The surface that this binder covered on CheY from Cyanophyceae was a mostly helical patch, with exposed aromatic rings flanked by acidic and basic side chains. The binder was a 63-residue minibinder made of two helices joined by a loop. All the structures and binding outcomes here came from computation, and none was measured.

Target sequence: MANILVVDDSSLYLELARQALVDHGHQVELANNGQEALQSVANKKPDLILLDIVMPEMNGYDVLRSLKKSAENATIPVILCSTKGEDFDKYWGLKQGANAYLTKPYEPTELLLLVQEQLTAARNS

Starting binder sequence: SSEEELEEMLEDLREFIEFLRESFAEFMEEVRERGREEPSPEELREFIAKMRRAVRKFIEMQQ

Co-folded model of the target and the binder:
């Protein structure tokens, strides 16, 4: 069981991720924009963040940079999520400090596997 | 601070240039794995198109 923050401006992807993660025994907080995501992290530090890249005003890269500037929050594993799946998108996300990259559309099992991998990696680090 | 912002921009640029260099090296290795020393015109056009998209994305992120 982990506390997972899901950040996406699409209500479809918020509900898809929430359902899969809750069904797998996780607690889930939702945010539909970058400002809300940062407020949620400040209120309660999650064990993992699933972070959409393309959002209005404050995109996922902005959120990721903000998290990495805080020593307390920099260790939170981040899975970036996007319809953009080219080599550059993945390279850049990982270079900015994300721990993994999930390309939309994805199956719930793909999300769950990646979440398990990142939670395990964070525990062993 | 504007000095801190400039340093972040310069580091982003250095990393992007590294991405371009690594992408080209990988592309040429794939061409060699096919038994050739040079890409076909079609292979080259596809690679350039992919790099142009990456440049566009990088520029957009700096705005």
């Amino acid at each position: 069981m982990a506390n997972i923050l899901v950040v996406d401006d699409s209500s479809l992807y918020l509900e898809l991720a929430r359902q899969a993660l809750v069904d797998h025994g996780h607690q889930v907080e939702l945010a539909n924009n970058g400002q809300e995501a940062l407020q949620s992290v400040a209120n309660k530090k999650p064990d993992l963040i699933l972070l959409d890249i393309v959002m209005p005003e404050m995109n996922g890269y902005d959120v990721l940079r903000s998290l990495k500037k805080s020593a307390e929050n920099a260790t939170i594993p981040v899975i970036l999520c996007s319809t953009k799946g080219e080599d550059f998108d993945k390279y850049w996300g990982l270079k900015q400090g994300a721990n993994a990259y999930l390309t939309k559309p994805y199956e719930p099992t793909e999300l769950l596997l990646l979440v398990q991998e990142q939670l395990t990696a964070a525990r062993n680090s | 601070s504007s000095e801190e912002e400039l340093e972040e921009m310069l580091e982003d640029l250095r990393e992007f240039i590294e991405f371009l260099r690594e992408s080209f090296a990988e592309f040429m290795e794939e061409v060699r794995e096919r038994g050739r020393e040079e890409p076909s015109p079609e292979e080259l056009r596809e690679f350039i198109a992919k790099m142009r998209r990456a440049v566009r994305k990088f520029i957009e992120m700096q705005q």

Each trial made one replacement in the parent, meaning the best design up to then, and was compared with it. The starting binder could not be placed on the target with confidence.

Trial 1, E15R, left the prediction about where it was. It reversed a charge on the binder's first helix, but neither version had a reliable pose, so there were no contacts to compare. Glu15 stayed.

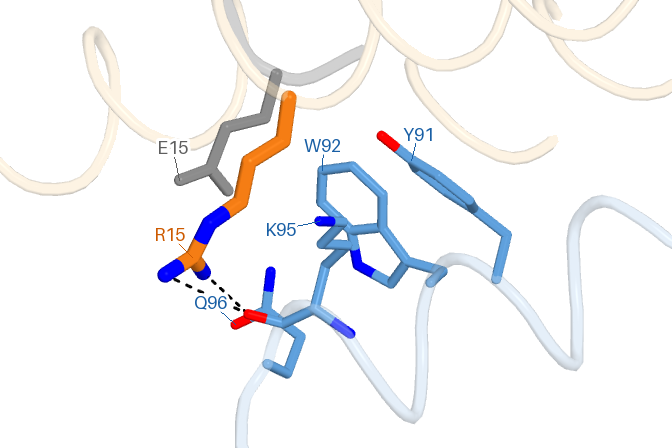
E15R near target Tyr91, Trp92, Lys95 and Gln96, with the old side chain in gray, the new one in orange and target residues in blue. Dashes in these pictures mark polar contacts in a single prediction; a bond that most other predictions lack is treated as absent in the text.

In trial 2, E37S made no real difference to the calculation. A small, neutral serine took the place of a glutamate in the binder's loop, and the placement on CheY remained uncertain. The parent was unchanged.

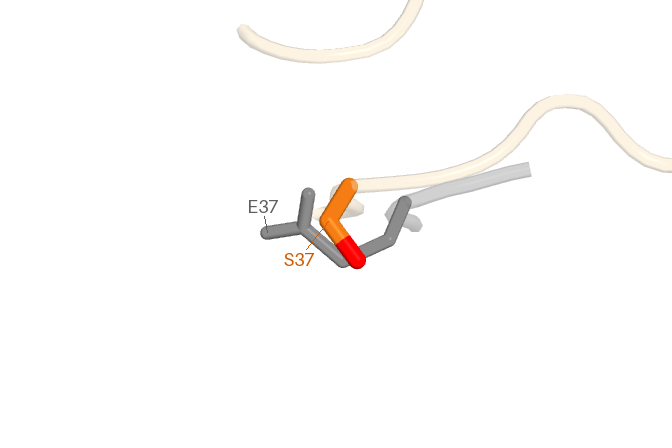
E37S, with no target residue near enough to be drawn.

E15L, in trial 3, made the design less likely to bind, by the model. Leucine is hydrophobic and generally comfortable in a helix, but putting it at position 15 produced no dependable pose. No contact could account for the decline, and the replacement was dropped.

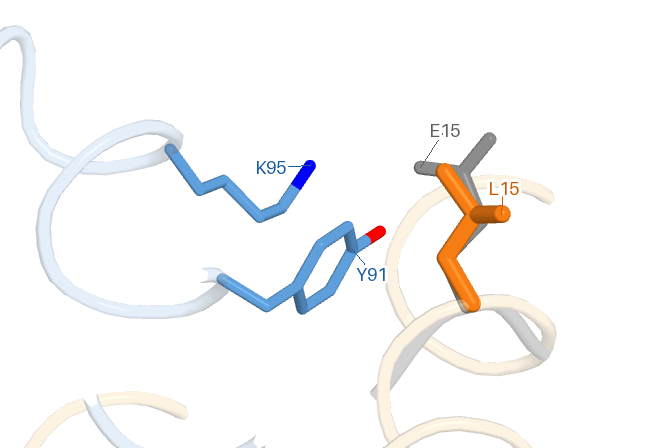
E15L near target Tyr91 and Lys95, with the old binder laid onto the new pose.

Trial 4, R53H, was disfavored by the calculation. On the binder's second helix, a long, positive arginine became a shorter, mostly neutral histidine. Lost reach or charge may have mattered, although neither design was placed well enough to show it. Arg53 was kept.

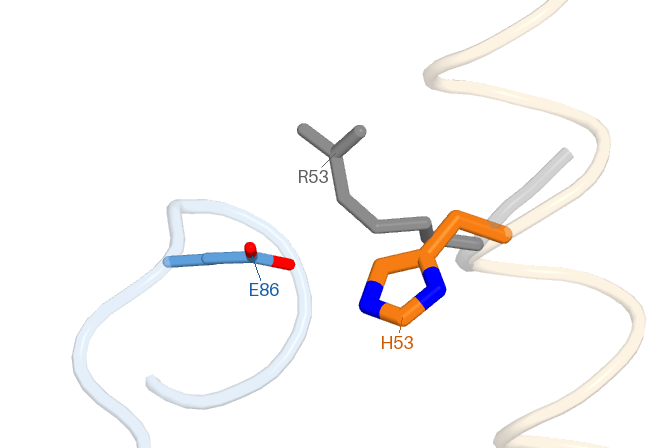
R53H beside target Glu86.

With F19W in trial 5, the design came out about level in the prediction. This position on the first helix stayed aromatic while its ring system grew. The extra surface did not settle the pose, and the parent retained Phe19.

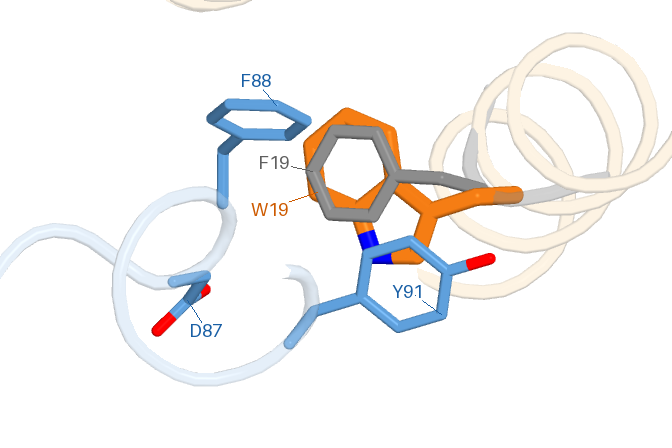
F19W with target Asp87, Phe88 and Tyr91.

S40T, in trial 6, was neither favored nor disfavored by the calculation. Threonine kept the hydroxyl of this binder loop residue and added a methyl group. The docking was as uncertain as before, and Ser40 stayed.

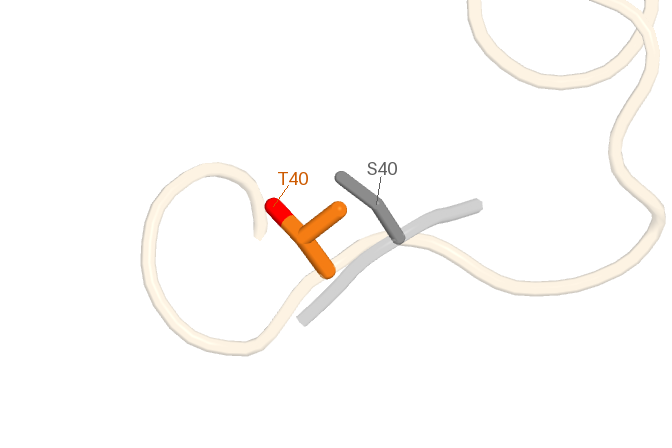
S40T, with no target residue close enough to appear.

Trial 7, E22L, was predicted to weaken binding. It exchanged an acid on the first helix for a hydrophobic side chain. Without a trustworthy pose for either version, the cause remained open, and the replacement was discarded.

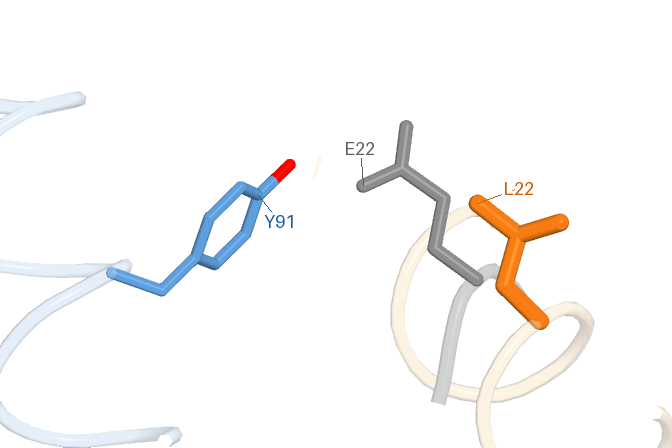
E22L beside target Tyr91.

In trial 8, F19Q came out behind in the prediction. Again there were no reliable contacts to read. Tryptophan had been tolerated at this first-helix position while the polar glutamine was not, which suggested that an aromatic ring was useful. The starting sequence remained the parent.

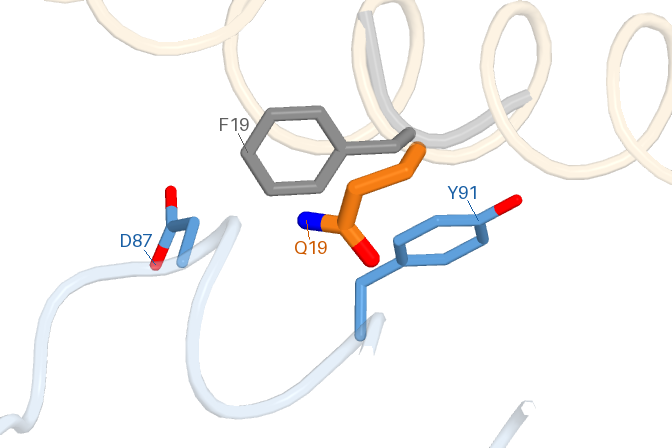
F19Q near target Asp87 and Tyr91, with the old binder laid onto the new pose.

Trial 9, E15I, made the design more likely to bind, by the model. The previously unplaced binder now had a confident pose, with its Ile15 resting against target Tyr91, Trp92 and Lys95. Two aromatic rings and the hydrocarbon stem of a lysine are plausible partners for a nonpolar side chain. Hydrophobicity alone could not be the explanation, however, because leucine had fared worse than glutamate here. Isoleucine branches closer to the backbone, and that shape may have fitted the site better. The E15I design became the parent.

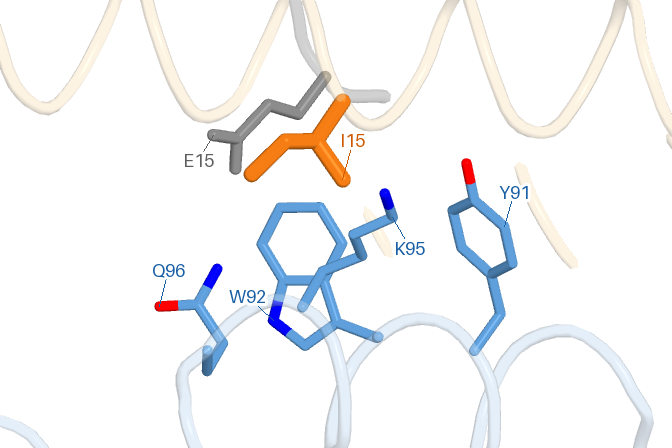
E15I among target Tyr91, Trp92, Lys95 and Gln96.

E18K, in trial 10, was predicted to weaken binding. The binder's Glu18, about a helical turn from Ile15, had only grazed target Tyr91 and Lys95. The new lysine put a positive charge close to that of Lys95, so repulsion was the likely cost. Even a residue at the rim of an interface can matter through its charge. Glu18 was retained.

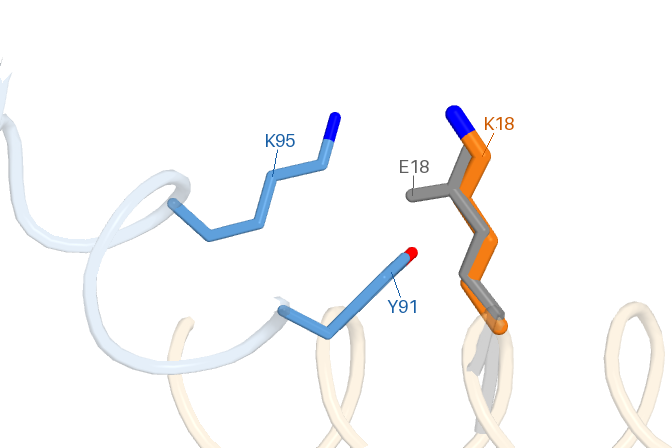
E18K near target Tyr91 and Lys95.

In trial 11, the calculation disfavored D12W. Asp12, on the binder's first helix, had formed a salt bridge with target Arg65, made a hydrogen bond to Gln96 and lain against Trp92. With tryptophan there, the binder could no longer be placed reliably. The large ring may have been too bulky for this partly polar spot, and it was not kept.

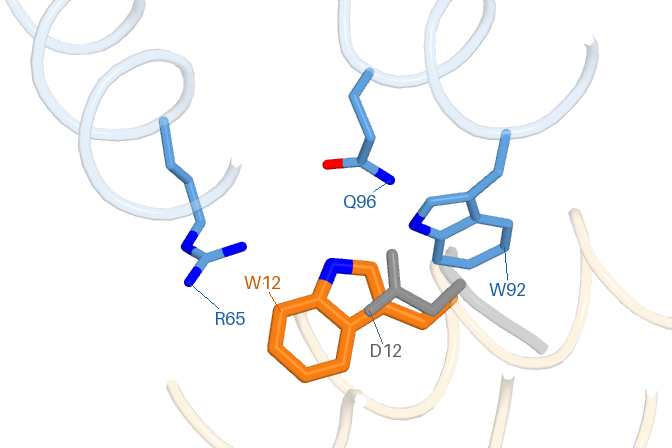
D12W with target Arg65, Trp92 and Gln96.

Trial 12, F19S, came out far behind in the prediction. In the parent, the binder's Phe19 had nestled against target Asp87, Phe88 and Tyr91. Serine is too small and polar to supply comparable packing, and the pose became uncertain. The size of the loss suggested that this ring anchored the first helix, and Phe19 stayed.

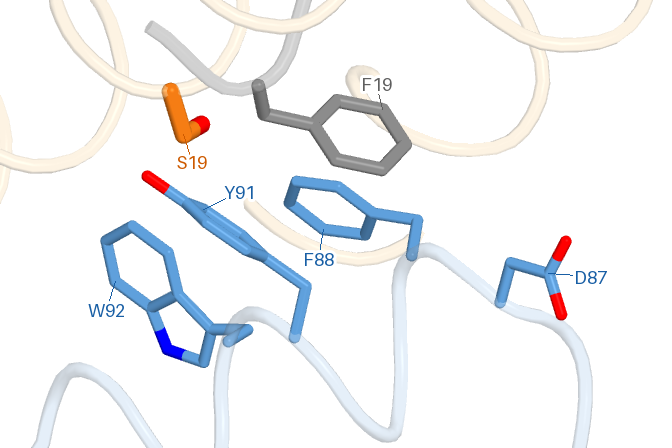
F19S with target Asp87, Phe88, Tyr91 and Trp92.

D12N, in trial 13, was predicted to strengthen binding. The binder's Asn12 kept the packing against target Trp92 but lost both the salt bridge with Arg65 and the hydrogen bond to Gln96, so the contacts did not explain the gain. One possibility was that a neutral side chain of nearly the same size cost less to remove from water beside an aromatic ring. That would also leave room for the much larger tryptophan to fit poorly. D12N joined E15I in the parent.

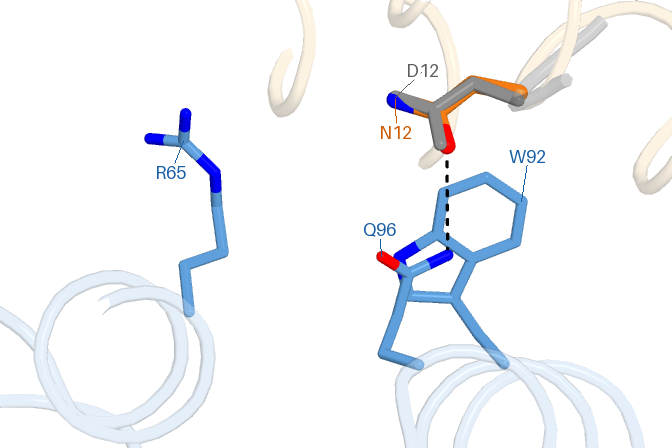
D12N with target Arg65, Trp92 and Gln96.

Trial 14, F19M, made the design far less likely to bind, by the model. The packing of binder Phe19 against target Asp87, Phe88 and Tyr91 gave way to an uncertain pose. Methionine is hydrophobic and fairly large, but it is flexible and lacks a flat face. Taken with the glutamine, serine and tryptophan results, this pointed to a need for an aromatic ring in particular. The parent kept Phe19.

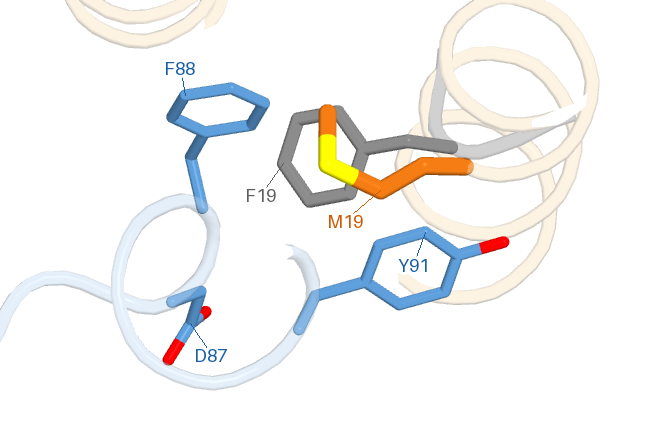
F19M near target Asp87, Phe88 and Tyr91, with the variant laid onto the earlier design's pose.

In trial 15, E22F left predicted binding essentially unchanged. The binder's Glu22 had only brushed target Tyr91, and phenylalanine found no consistent contact at all. Elsewhere, binder Ile15 gained a backbone hydrogen bond with Tyr91, with no net benefit. Since leucine had not helped earlier either, position 22 seemed too peripheral to reward added hydrophobic surface. Glu22 remained.

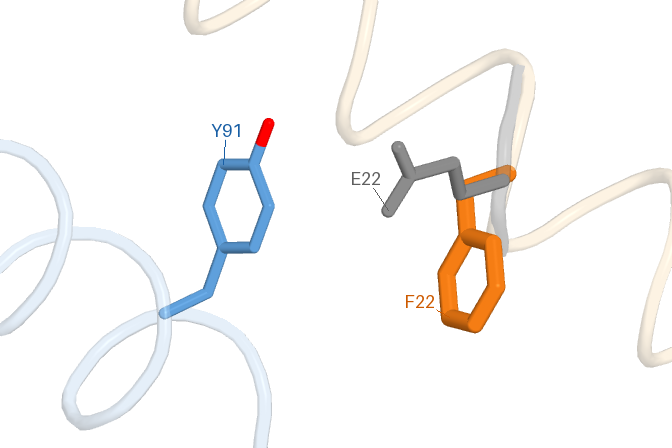
E22F beside target Tyr91.

I15Y, in trial 16, was disfavored by the calculation. In this parent, binder Ile15 lay against target Trp92 and Lys95. Tyrosine kept the Lys95 contact and made a backbone hydrogen bond with target Tyr91, and binder Glu18 also gained a hydrogen bond to Tyr91, but the packing against Trp92 was lost. The new bonds apparently did not make up for the fit of the compact isoleucine, which was retained.

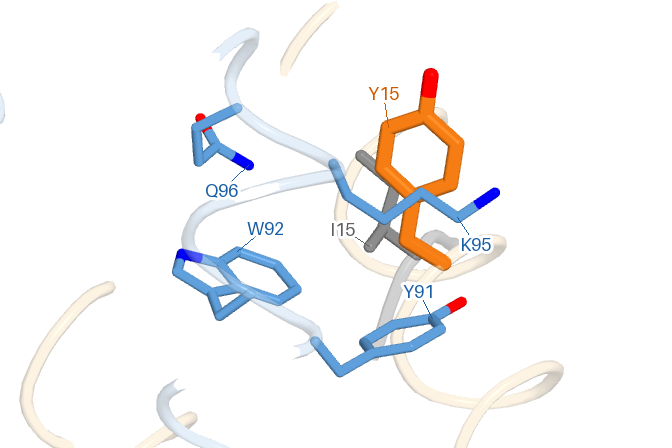
I15Y among target Tyr91, Trp92, Lys95 and Gln96.

Trial 17, K50R, came out behind in the prediction. Lys50, on the binder's second helix, had lain against target Asp87 and formed a salt bridge with it. Arginine carried the same charge yet held no steady contact with the target. Its longer side chain and broad tip may have suited the local geometry less well, so the parent kept Lys50.

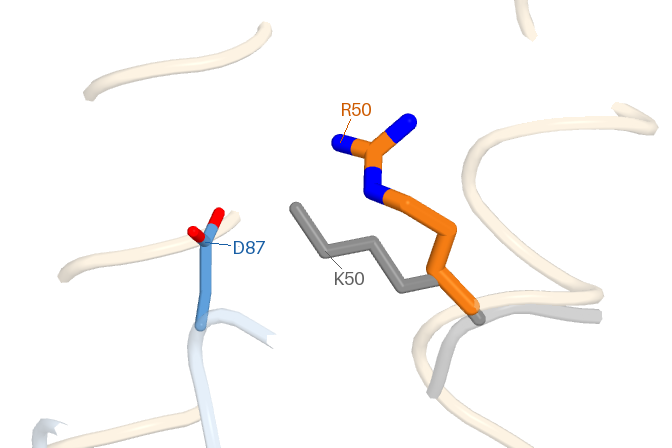
K50R beside target Asp87.

In trial 18, M61Q was predicted to weaken binding. Near the end of the binder's second helix, Met61 had sat against target Phe88 and Trp92. Glutamine still touched Trp92 and added a hydrogen bond to it, but it lost Phe88, although binder Phe58 picked up a contact with that ring. A polar amide was probably a poor match for this aromatic surface, and the replacement was dropped.

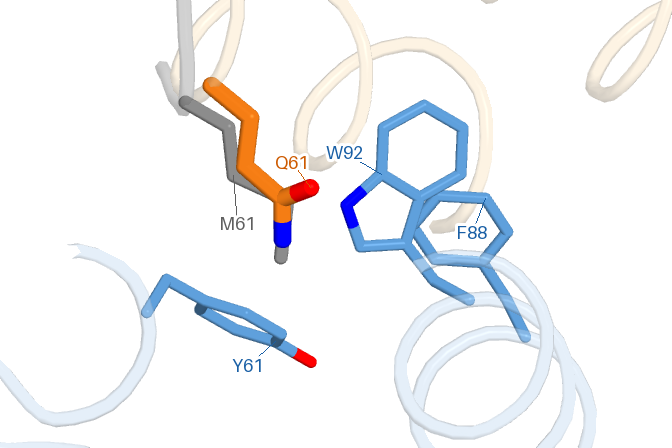
M61Q with target Tyr61, Phe88 and Trp92.

Trial 19, M61L, came out ahead in the prediction. The binder's Leu61 preserved methionine's contacts with target Phe88 and Trp92 and also reached the target's own Tyr61. On the other helix, Ile15 gained a backbone hydrogen bond with target Tyr91. That bond had also appeared with E22F without helping, so the fit of a branched, nonpolar side chain among the rings was the likelier explanation. M61L was carried forward.

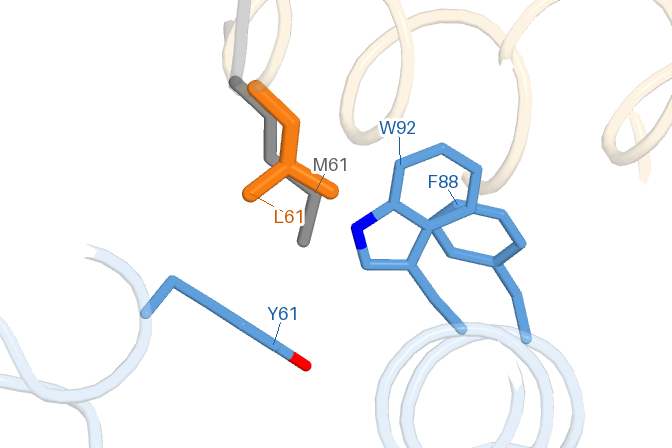
M61L with target Tyr61, Phe88 and Trp92.

The best design overall combined D12N, E15I and M61L. It had a confidently predicted interface and was, by the model, far more likely to bind than the starting sequence.

Final binder sequence: SSEEELEEMLENLRIFIEFLRESFAEFMEEVRERGREEPSPEELREFIAKMRRAVRKFIELQQ

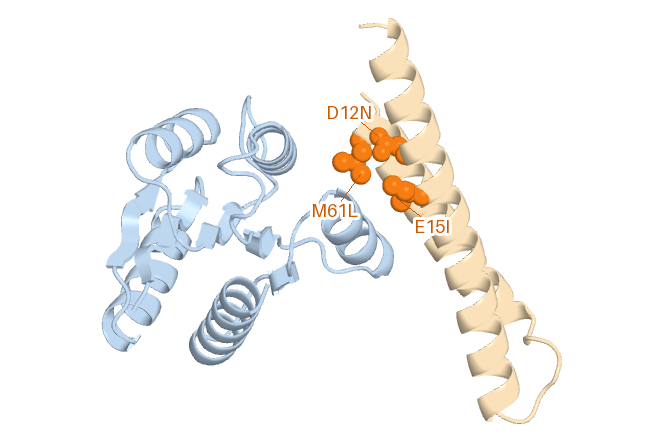
The whole final complex, with the target in pale blue, the binder in pale orange and the side chains changed by D12N, E15I and M61L as orange spheres.

What the predictions favored on this target was well-shaped nonpolar packing over its Phe88, Tyr91 and Trp92. On the binder's first helix, that meant an aromatic ring at position 19, isoleucine specifically at 15 and a small, neutral amide at 12. On the second helix, position 61 did best with leucine, ahead of methionine and then glutamine. Binder Phe16, Ala54 and Phe58 also covered target Phe88, with Phe58 reaching Trp92, but these were never replaced, so their preferences remained untested.

Along the target's acidic edge, the modelled interface used positive side chains. Binder Lys50 paired with target Asp87, Arg53 with Glu86, and the untested Lys57 with both Glu86 and Asp89. The exact side chain mattered, since the calculation preferred lysine to arginine at 50 and arginine to histidine at 53.

The predictions argued most strongly against removing the ring at binder position 19. They also disfavored a positive charge at 18 beside target Lys95, a bulky tryptophan at 12, and leucine or tyrosine at 15, while hydrophobic residues at 22 and the loop replacements offered no gain. Extra hydrogen bonds did not rescue the designs that gave up packing against the target's aromatic rings.